# Antibody side chains at a loop of a human CELSR3 cadherin domain

A leucine, set between a proline and a glycine in a surface loop, marks this site on a cadherin domain of human cadherin EGF LAG seven-pass G-type receptor 3 (CELSR3). The binder is an antibody Fv, numbered sequentially along each chain. All structures and effects here come from computer modelling, and none is confirmed by experiment.

Target: VSTPFQVSVLENAPLGHSVIHIQAVDADHGENARLEYSLTGVAPDTPFVINSATGWVSVSGPLDRESVEHYFFGVEARDHGSPPLSASASVTVTVLDVNDNRPEF

Starting design: VH: EVQLVESGGGLVQPGGSLRLSCAASGFTSDFYFMHWVRQAPGKGLEWVGLINSLNLKTIYDPKFQDRATISADNSKNTAYLQMNSLRAEDTAVYYCARQEGPYMQYWGQGTLVTVSS VL: DIQMTQSPSSLSASVGDRVTITCRASRDIYTYLNWYQQKPGKAPKVLIYYASELLEGVPSRFSGSGSGTDYTLTISSLQPEDFATYYCLQVVNRRQTFGQGTKVEIK

A model of the two together, with the target as the first chain:
């Protein structure tokens, strides 16, 4: 069963930073059936990637809140059945402004 | 077993260019960042830049921005560093380093570039 | 543009000593700092990521701490294999910057 996910990430987040862990479960099986995760509805240059085995979404490129403040995409979890079955969830990532209140320069 | 092997080092005259290769083998992930890091003899580590394996976009330290080019050929599992207008201070061991998670996990053994007349 | 200042540049210590190495950033780096160890003639290897997260297989005598601009690597009881040069690396999502290194030598 999918649920909407909302998560925030700082615009200065490191490359490779873990954003959110998406897990689908098979209630009939009781263990993690070999699920393959993929991102859906993304542009080719989206700064996020998902690990197909684990479901971890990570930062794959620089973030700039002035350019894009919110990202919207789907996650599909697909089993290896015959026929294959899948579940989907929606994810919103909000890019947060870096809070730098220090005087500097 | 995974491996990174740098090549293309050697003696170069001032004003010349270098093109280093970083050949990867044994890796299963298609997504990674390949970094180039150099170290002058007896000195510290210096980050040159990186390339994203999926979209081939690059980020450079500003010191190198106008004379370094990092590229990759995914069909050969190889990343490259091209540097032009070499000077004596570019003498260094050049490493490639592969990042698949939040840090550079895998490093080659380095290739020495010597810039002298 | 973030400058990293690492101190001390070198230190001498005996086996069993507690060793502390610091890095200071020119601005807040939000704990996005990794620590690397390098032995002579070898490539660096990562010990700690995000200031305090110890990698699997790294001895528990290593620890990291800090926030804002000030970060510390601590070796609680120095072992013979720990004589090496240590580098911090800030990894805020644009360009990255190494500290100049701290050489830990046998006394």
């Amino acid at each position: 069963v999918s649920t909407p996910f909302q998560v925030s990430v700082l615009e200065n987040a490191p490359l490779g930073h873990s954003v959110i862990h998406i897990q689908a479960v098979d209630a009939d099986h009781g263990e993690n059936a070999r699920l393959e995760y993929s991102l859906t509805g993304v542009a080719p240059d989206t700064p996020f990637v998902i690990n197909s085995a684990t479901g971890w979404v990570s930062v794959s490129g620089p973030l700039d809140r002035e350019s894009v403040e919110h990202y919207f995409f789907g996650v599909e979890a697909r089993d290896h059945g015959s026929p294959p079955l899948s579940a989907s969830a929606s994810v919103t990532v909000t890019v947060l402004d870096v809070n730098d209140n220090r005087p500097e320069f | 077993e995974v491996q990174l092997v740098e090549s293309g080092g050697g003696l170069v005259q001032p004003g010349g260019s270098l093109r280093l290769s970083c050949a990867a083998s044994g890796f299963t992930s298609d997504f990674y960042f390949m970094h180039w890091v150099r170290q002058a003899p007896g000195k510290g580590l210096e980050w040159v830049g990186l390339i994203n394996s999926l979209n081939l976009k690059t980020i450079y330290d500003p010191k190198f921005q106008d004379r370094a080019t990092i590229s990759a050929d995914n069909s050969k599992n190889t990343a490259y560093l091209q540097m032009n207008s070499l000077r004596a201070e570019d003498t260094a061991v050049y490493y490639c380093a592969r990042q698949e998670g939040p840090y550079m996990q895998y490093w080659g053994q380095g290739t020495l570039v010597t810039v002298s007349s | 543009d973030i400058q990293m200042t690492q101190s001390p540049s070198s230190l001498s210590a005996s086996v069993g000593d507690r060793v502390t190495i610091t890095c200071r950033a020119s601005r807040d780096i939000y704990t996005y700092l990794n620590w690397y160890q390098q032995k002579p003639g070898k490539a660096p290897k990562v010990l700690i990521y995000y200031a305090s997260e110890l990698l699997e297989g790294v001895p528990s005598r290593f620890s990291g701490s800090g926030s804002g601009t000030d970060y510390t690597l601590t070796i609680s009881s120095l072992q013979p294999e720990d004589f090496a040069t240590y580098y911090c690396l800030q990894v805020v999502n644009r360009r990255q910057t190494f500290g100049q290194g701290t050489k830990v030598e046998i006394k």

That leucine, target L15, meets heavy-chain F33 and L50, and its backbone hydrogen-bonds to heavy-chain Q99. Neighbouring target P14 lies against light-chain Y32, Y50 and V91. Each step is compared with the working design, the best so far, which is initially the starting design.

## 1. Light-chain Y50R/N93I

Y50R/N93I is predicted to be strongly deleterious. Light-chain Y50 in CDR-L2 rests on target P14 and hydrogen-bonds to H17, whereas N93 in CDR-L3 only grazes target N12. Arginine may be a poor substitute for a ring against proline, but the variant has no reliable pose to show this.

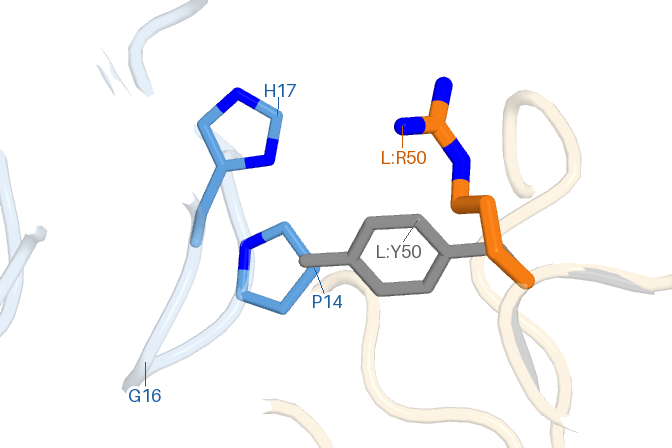
Light-chain Y50R near target P14, G16 and H17, overlaid on the earlier pose, with the old side chain gray, the new one orange and target residues blue. These views use one predicted model apiece and draw its polar contacts as dashes; some don't hold up in repeat predictions, and the text doesn't count them.

## 2. Heavy-chain L50Q and light-chain N93S

With L50Q/N93S, predicted affinity falls sharply. Heavy-chain L50 in CDR-H2 makes a hydrophobic contact with target L15, which a polar glutamine plausibly spoils. The model cannot place this variant with confidence, and the smaller serine at light-chain 93 may also contribute.

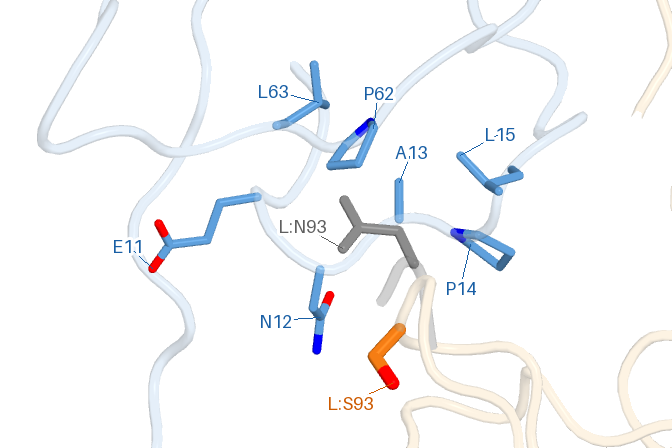
Light-chain N93S overlaid on the earlier pose, near target E11 to L15, P62 and L63.

## 3. Heavy-chain F33L/N52D

The pair F33L/N52D is predicted to be highly deleterious. Heavy-chain F33 in CDR-H1 spans target L15 and S60, and N52 in CDR-H2 hydrogen-bonds to the S60 backbone. Leucine offers less surface, and aspartate lacks the donor of an amide. Either loss could explain why no dependable pose remains.

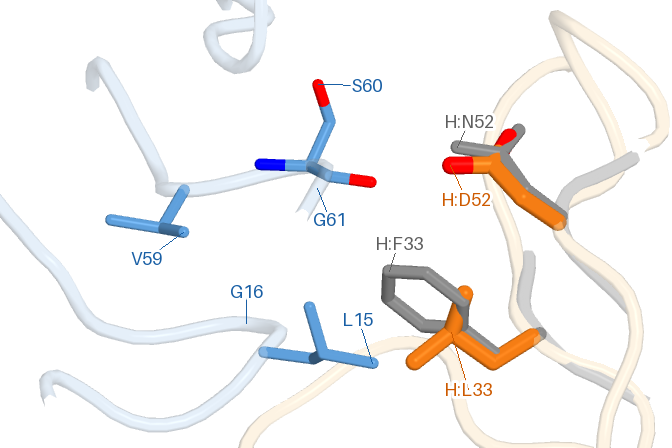
Heavy-chain F33L/N52D overlaid on the earlier pose, near target L15, G16 and V59 to G61.

## 4. Light-chain V92N/N93D

V92N/N93D is predicted to be neutral, so the working design stays. In CDR-L3, the packing of V92 on target N12 fades to a slight touch, D93 has no lasting contact, and V91 loses target P14. These contacts seem either modest in value or offset by something unseen.

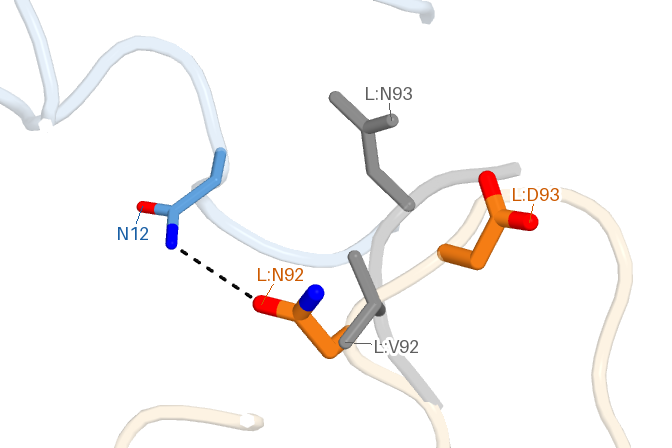
Light-chain V92N/N93D near target N12, with the old binder overlaid on the new pose.

## 5. Light-chain Y30M/Y32L

Predicted affinity falls steeply with Y30M/Y32L. Both tyrosines belong to CDR-L1: Y30 lies against target N12 and V98, and Y32 covers target N12, A13 and P14. Aliphatic side chains probably cannot reproduce that broad, flat cover, although the uncertain pose leaves open which ring matters more.

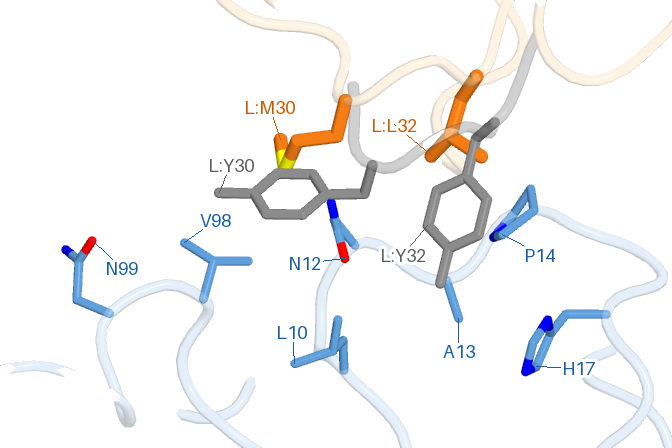
Light-chain Y30M/Y32L near target L10, N12 to P14, H17, V98 and N99.

## 6. Heavy-chain L50F and light-chain Y32W

L50F/Y32W is predicted to be severely deleterious, and the complex loses a well-defined pose. The swaps enlarge the side chains that meet target L15 and the N12 to P14 stretch, respectively. Hydrophobic character is kept at the first and aromatic character at the second, so a mismatch in shape is a reasonable inference.

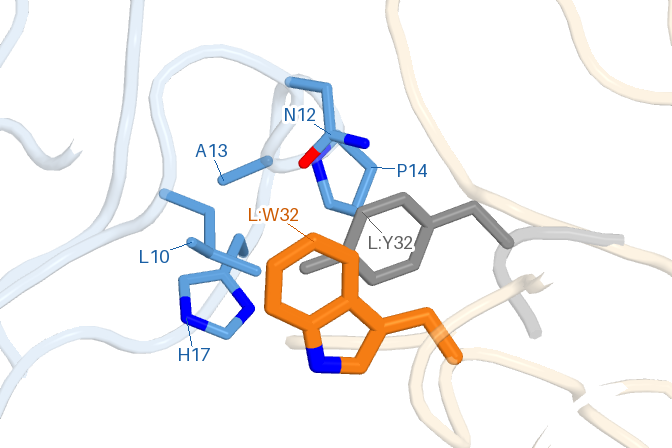
Light-chain Y32W near target L10, N12 to P14 and H17.

## 7. Heavy-chain L50A and light-chain Y50H

For L50A/Y50H, predicted affinity falls by a wide margin. Alanine probably cannot reach target L15 as leucine does. Histidine keeps a ring at light-chain 50, but a shorter one that may fail to serve both target P14 and H17. No trustworthy pose is available to separate these explanations.

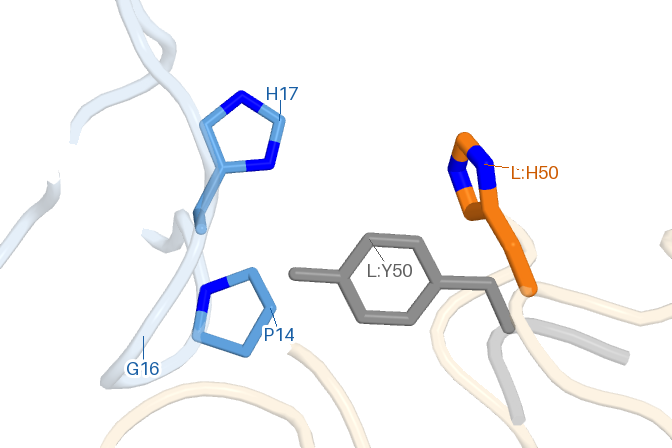
Light-chain Y50H near target P14, G16 and H17.

## 8. Heavy-chain F33Y and light-chain N93L

F33Y/N93L is predicted to be strongly deleterious, leaving the binder's placement uncertain. Tyrosine adds only a hydroxyl to the ring against target L15 and S60, so this spot may have little tolerance for extra bulk or polarity. Alternatively, light-chain 93 may need a polar group: among the variants with a swap there, only the one with aspartate holds its level.

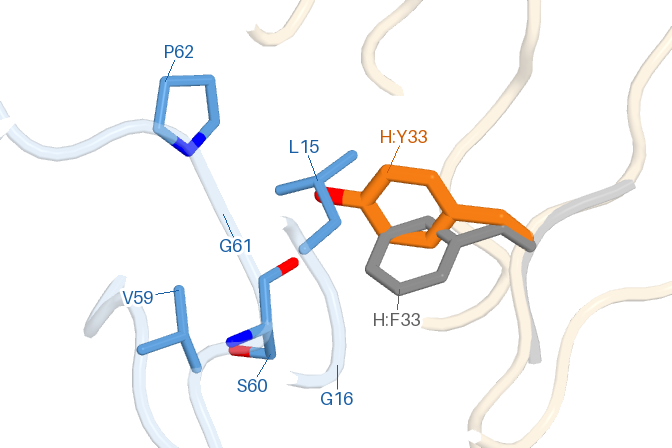
Heavy-chain F33Y overlaid on the earlier pose, near target L15, G16 and V59 to P62.

## 9. Heavy-chain G101E and light-chain E53R

With G101E/E53R, predicted affinity rises, and both swaps enter the working design. Heavy-chain G101 in CDR-H3 brushes target L15 and G16, while E101 makes no persistent contact; nor does either residue at light-chain 53 in CDR-L2. However, heavy-chain P102 now packs against target G16. Replacing a flexible glycine may settle CDR-H3, though neither swap can be credited alone.

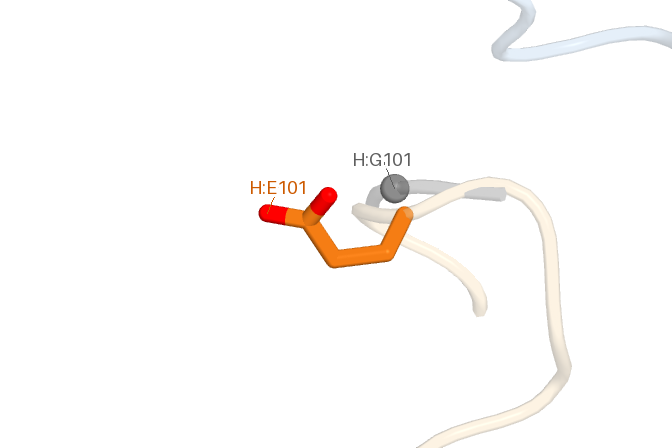
Heavy-chain G101E, with no target residue near enough to draw.

## 10. Heavy-chain S29D/K57G

S29D/K57G is predicted to be neutral and is not carried forward. Heavy-chain D29 in CDR-H1 picks up a faint contact with target N51, while glycine at 57 in CDR-H2 gives up the lysine's equally faint one with target D45. Both positions appear peripheral, despite the opposite charges of K57 and D45.

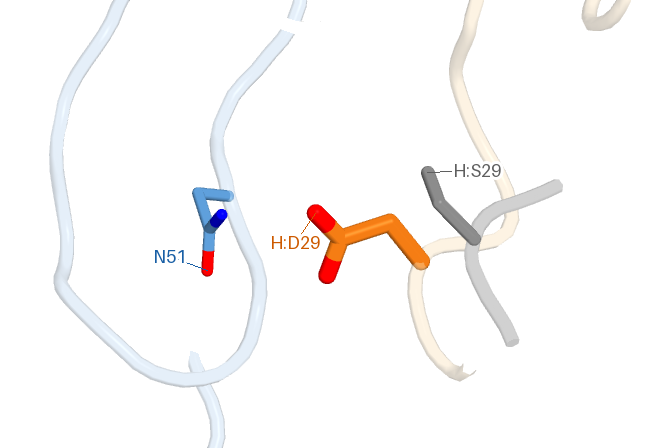
Heavy-chain S29D near target N51.

## 11. Heavy-chain K57R and light-chain V92A

Predicted affinity falls markedly with K57R/V92A. Arginine keeps the positive charge but loses the slight contact with target D45, and alanine only skims target N12 where valine packs. Since a similar retreat from N12 is tolerated in step 4, these contacts do not explain so large a drop.

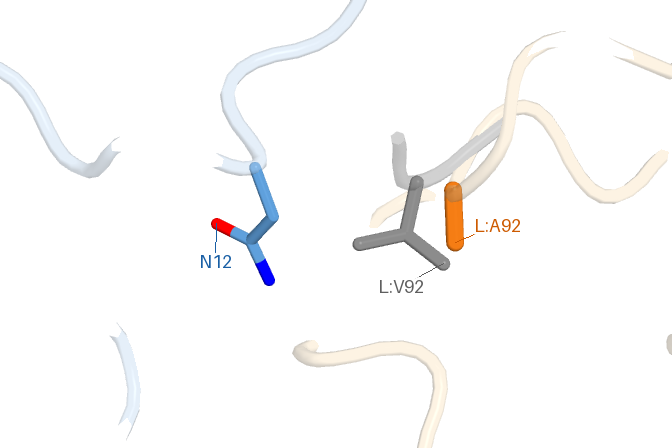
Light-chain V92A near target N12.

## 12. Heavy-chain K57R and light-chain Y30V

K57R/Y30V is predicted to be neutral, and the working design is unchanged. Heavy-chain R57 again has no stable contact. Light-chain V30 lightly touches target L10 and N12, giving up the tyrosine's packing on N12 and V98. That ring therefore seems dispensable. The result also points, indirectly, to Y32L in step 5 and V92A in step 11 as the likelier liabilities.

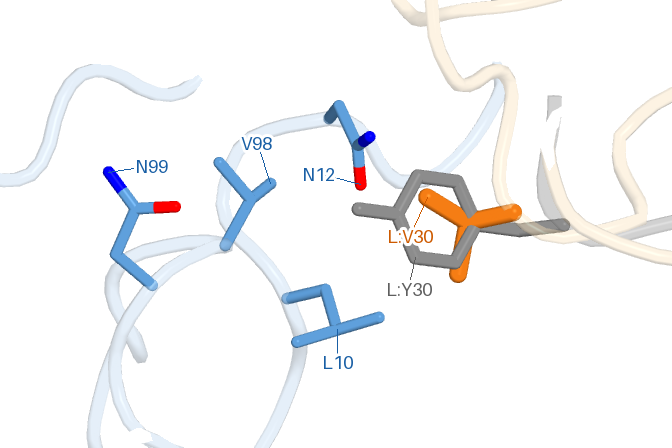
Light-chain Y30V near target L10, N12, V98 and N99.

## 13. Light-chain Y30L/Y50Q

The combination Y30L/Y50Q is predicted to be highly deleterious and yields no credible pose. In the working design, light-chain Y50 packs against target P14 and H17 and hydrogen-bonds to the latter. Glutamine can hydrogen-bond but has no flat ring. Because position 30 tolerates valine, Y50Q is the stronger suspect, consistent with the arginine and histidine variants.

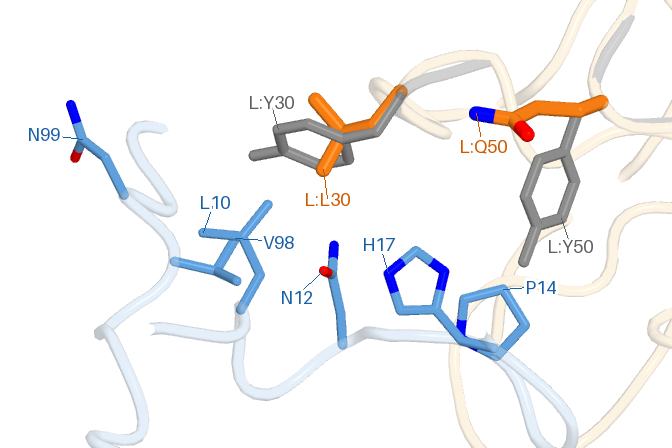
Light-chain Y30L/Y50Q overlaid on the earlier pose, near target L10, N12, P14, H17, V98 and N99.

## 14. Heavy-chain L50I and light-chain V92Q

Under L50I/V92Q, predicted affinity falls sharply and the pose becomes unreliable. Isoleucine matches leucine in size but branches nearer the backbone, which may disturb the fit against target L15. Glutamine puts a longer, polar side chain where valine meets target N12, and could equally be responsible.

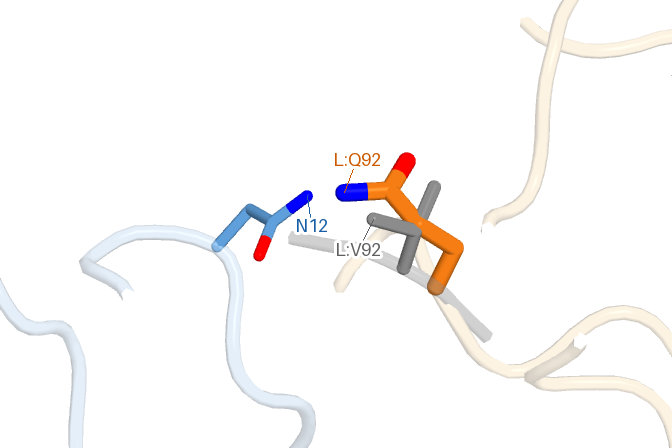
Light-chain V92Q near target N12.

## 15. Heavy-chain L56G and light-chain V92S

L56G/V92S is predicted to be strongly beneficial, and both swaps join the working design. Heavy-chain 56 in CDR-H2 has no steady contact before or after. Light-chain 92 trades packing on target N12 for a backbone-to-backbone hydrogen bond with target L15, and light-chain N93 gains a hydrogen bond to the target E11 backbone. Light-chain Y30 moves from target N12 to L10, which Y32 now also contacts.

This suggests that CDR-L3 reseats against the target loop. Small size alone is an unlikely cause, given the alanine variant, so the serine hydroxyl may help shape the loop. Glycine at heavy-chain 56 could also act indirectly.

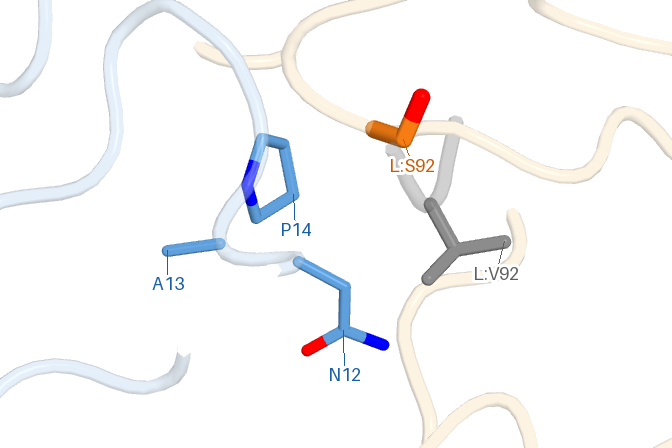
Light-chain V92S near target N12, A13 and P14.

## Final design and site preferences

The design from step 15 is the best overall, combining heavy-chain L56G/G101E with light-chain E53R/V92S. Its modelled interface is confident, and its predicted affinity is far above that of the starting design.

Final design: VH: EVQLVESGGGLVQPGGSLRLSCAASGFTSDFYFMHWVRQAPGKGLEWVGLINSLNGKTIYDPKFQDRATISADNSKNTAYLQMNSLRAEDTAVYYCARQEEPYMQYWGQGTLVTVSS VL: DIQMTQSPSSLSASVGDRVTITCRASRDIYTYLNWYQQKPGKAPKVLIYYASRLLEGVPSRFSGSGSGTDYTLTISSLQPEDFATYYCLQVSNRRQTFGQGTKVEIK

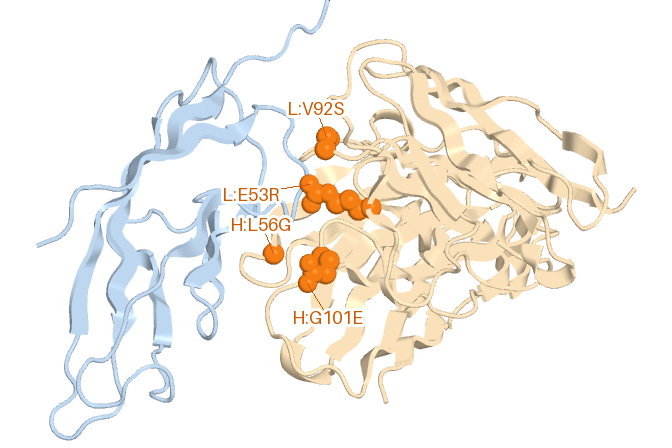
The final complex, with the target pale blue, the binder pale orange and side chains that differ from the start as orange spheres.

The predictions favor hydrophobic and aromatic cover of closely matched shape around target P14 and L15. On the heavy chain, this means leucine at 50 and phenylalanine at 33, supported by F31 against target V49 and S60, L54 against V49, and P102 against G16. On the light chain, it means tyrosines at 32 and 50, with V91 against target P14.

The polar contacts mostly engage the target's backbone. Heavy-chain N52 bonds to S60 and Q99 to L15. In the favored CDR-L3, S92 bonds to target L15, N93 bonds to E11, A13 and L63 while packing on L15, P62 and L63, and R94 lies against P62 and bonds to L63. A small polar residue at light-chain 92 followed by asparagine appears to suit this arrangement.

Heavy-chain 29 and 57 and light-chain 30 seem more permissive. The predictions argue against alanine or glutamine at light-chain 92, aliphatic residues at light-chain 93, and even conservative swaps at heavy-chain 33 and 50 or light-chain 32 and 50, although each of these cautions rests on paired swaps.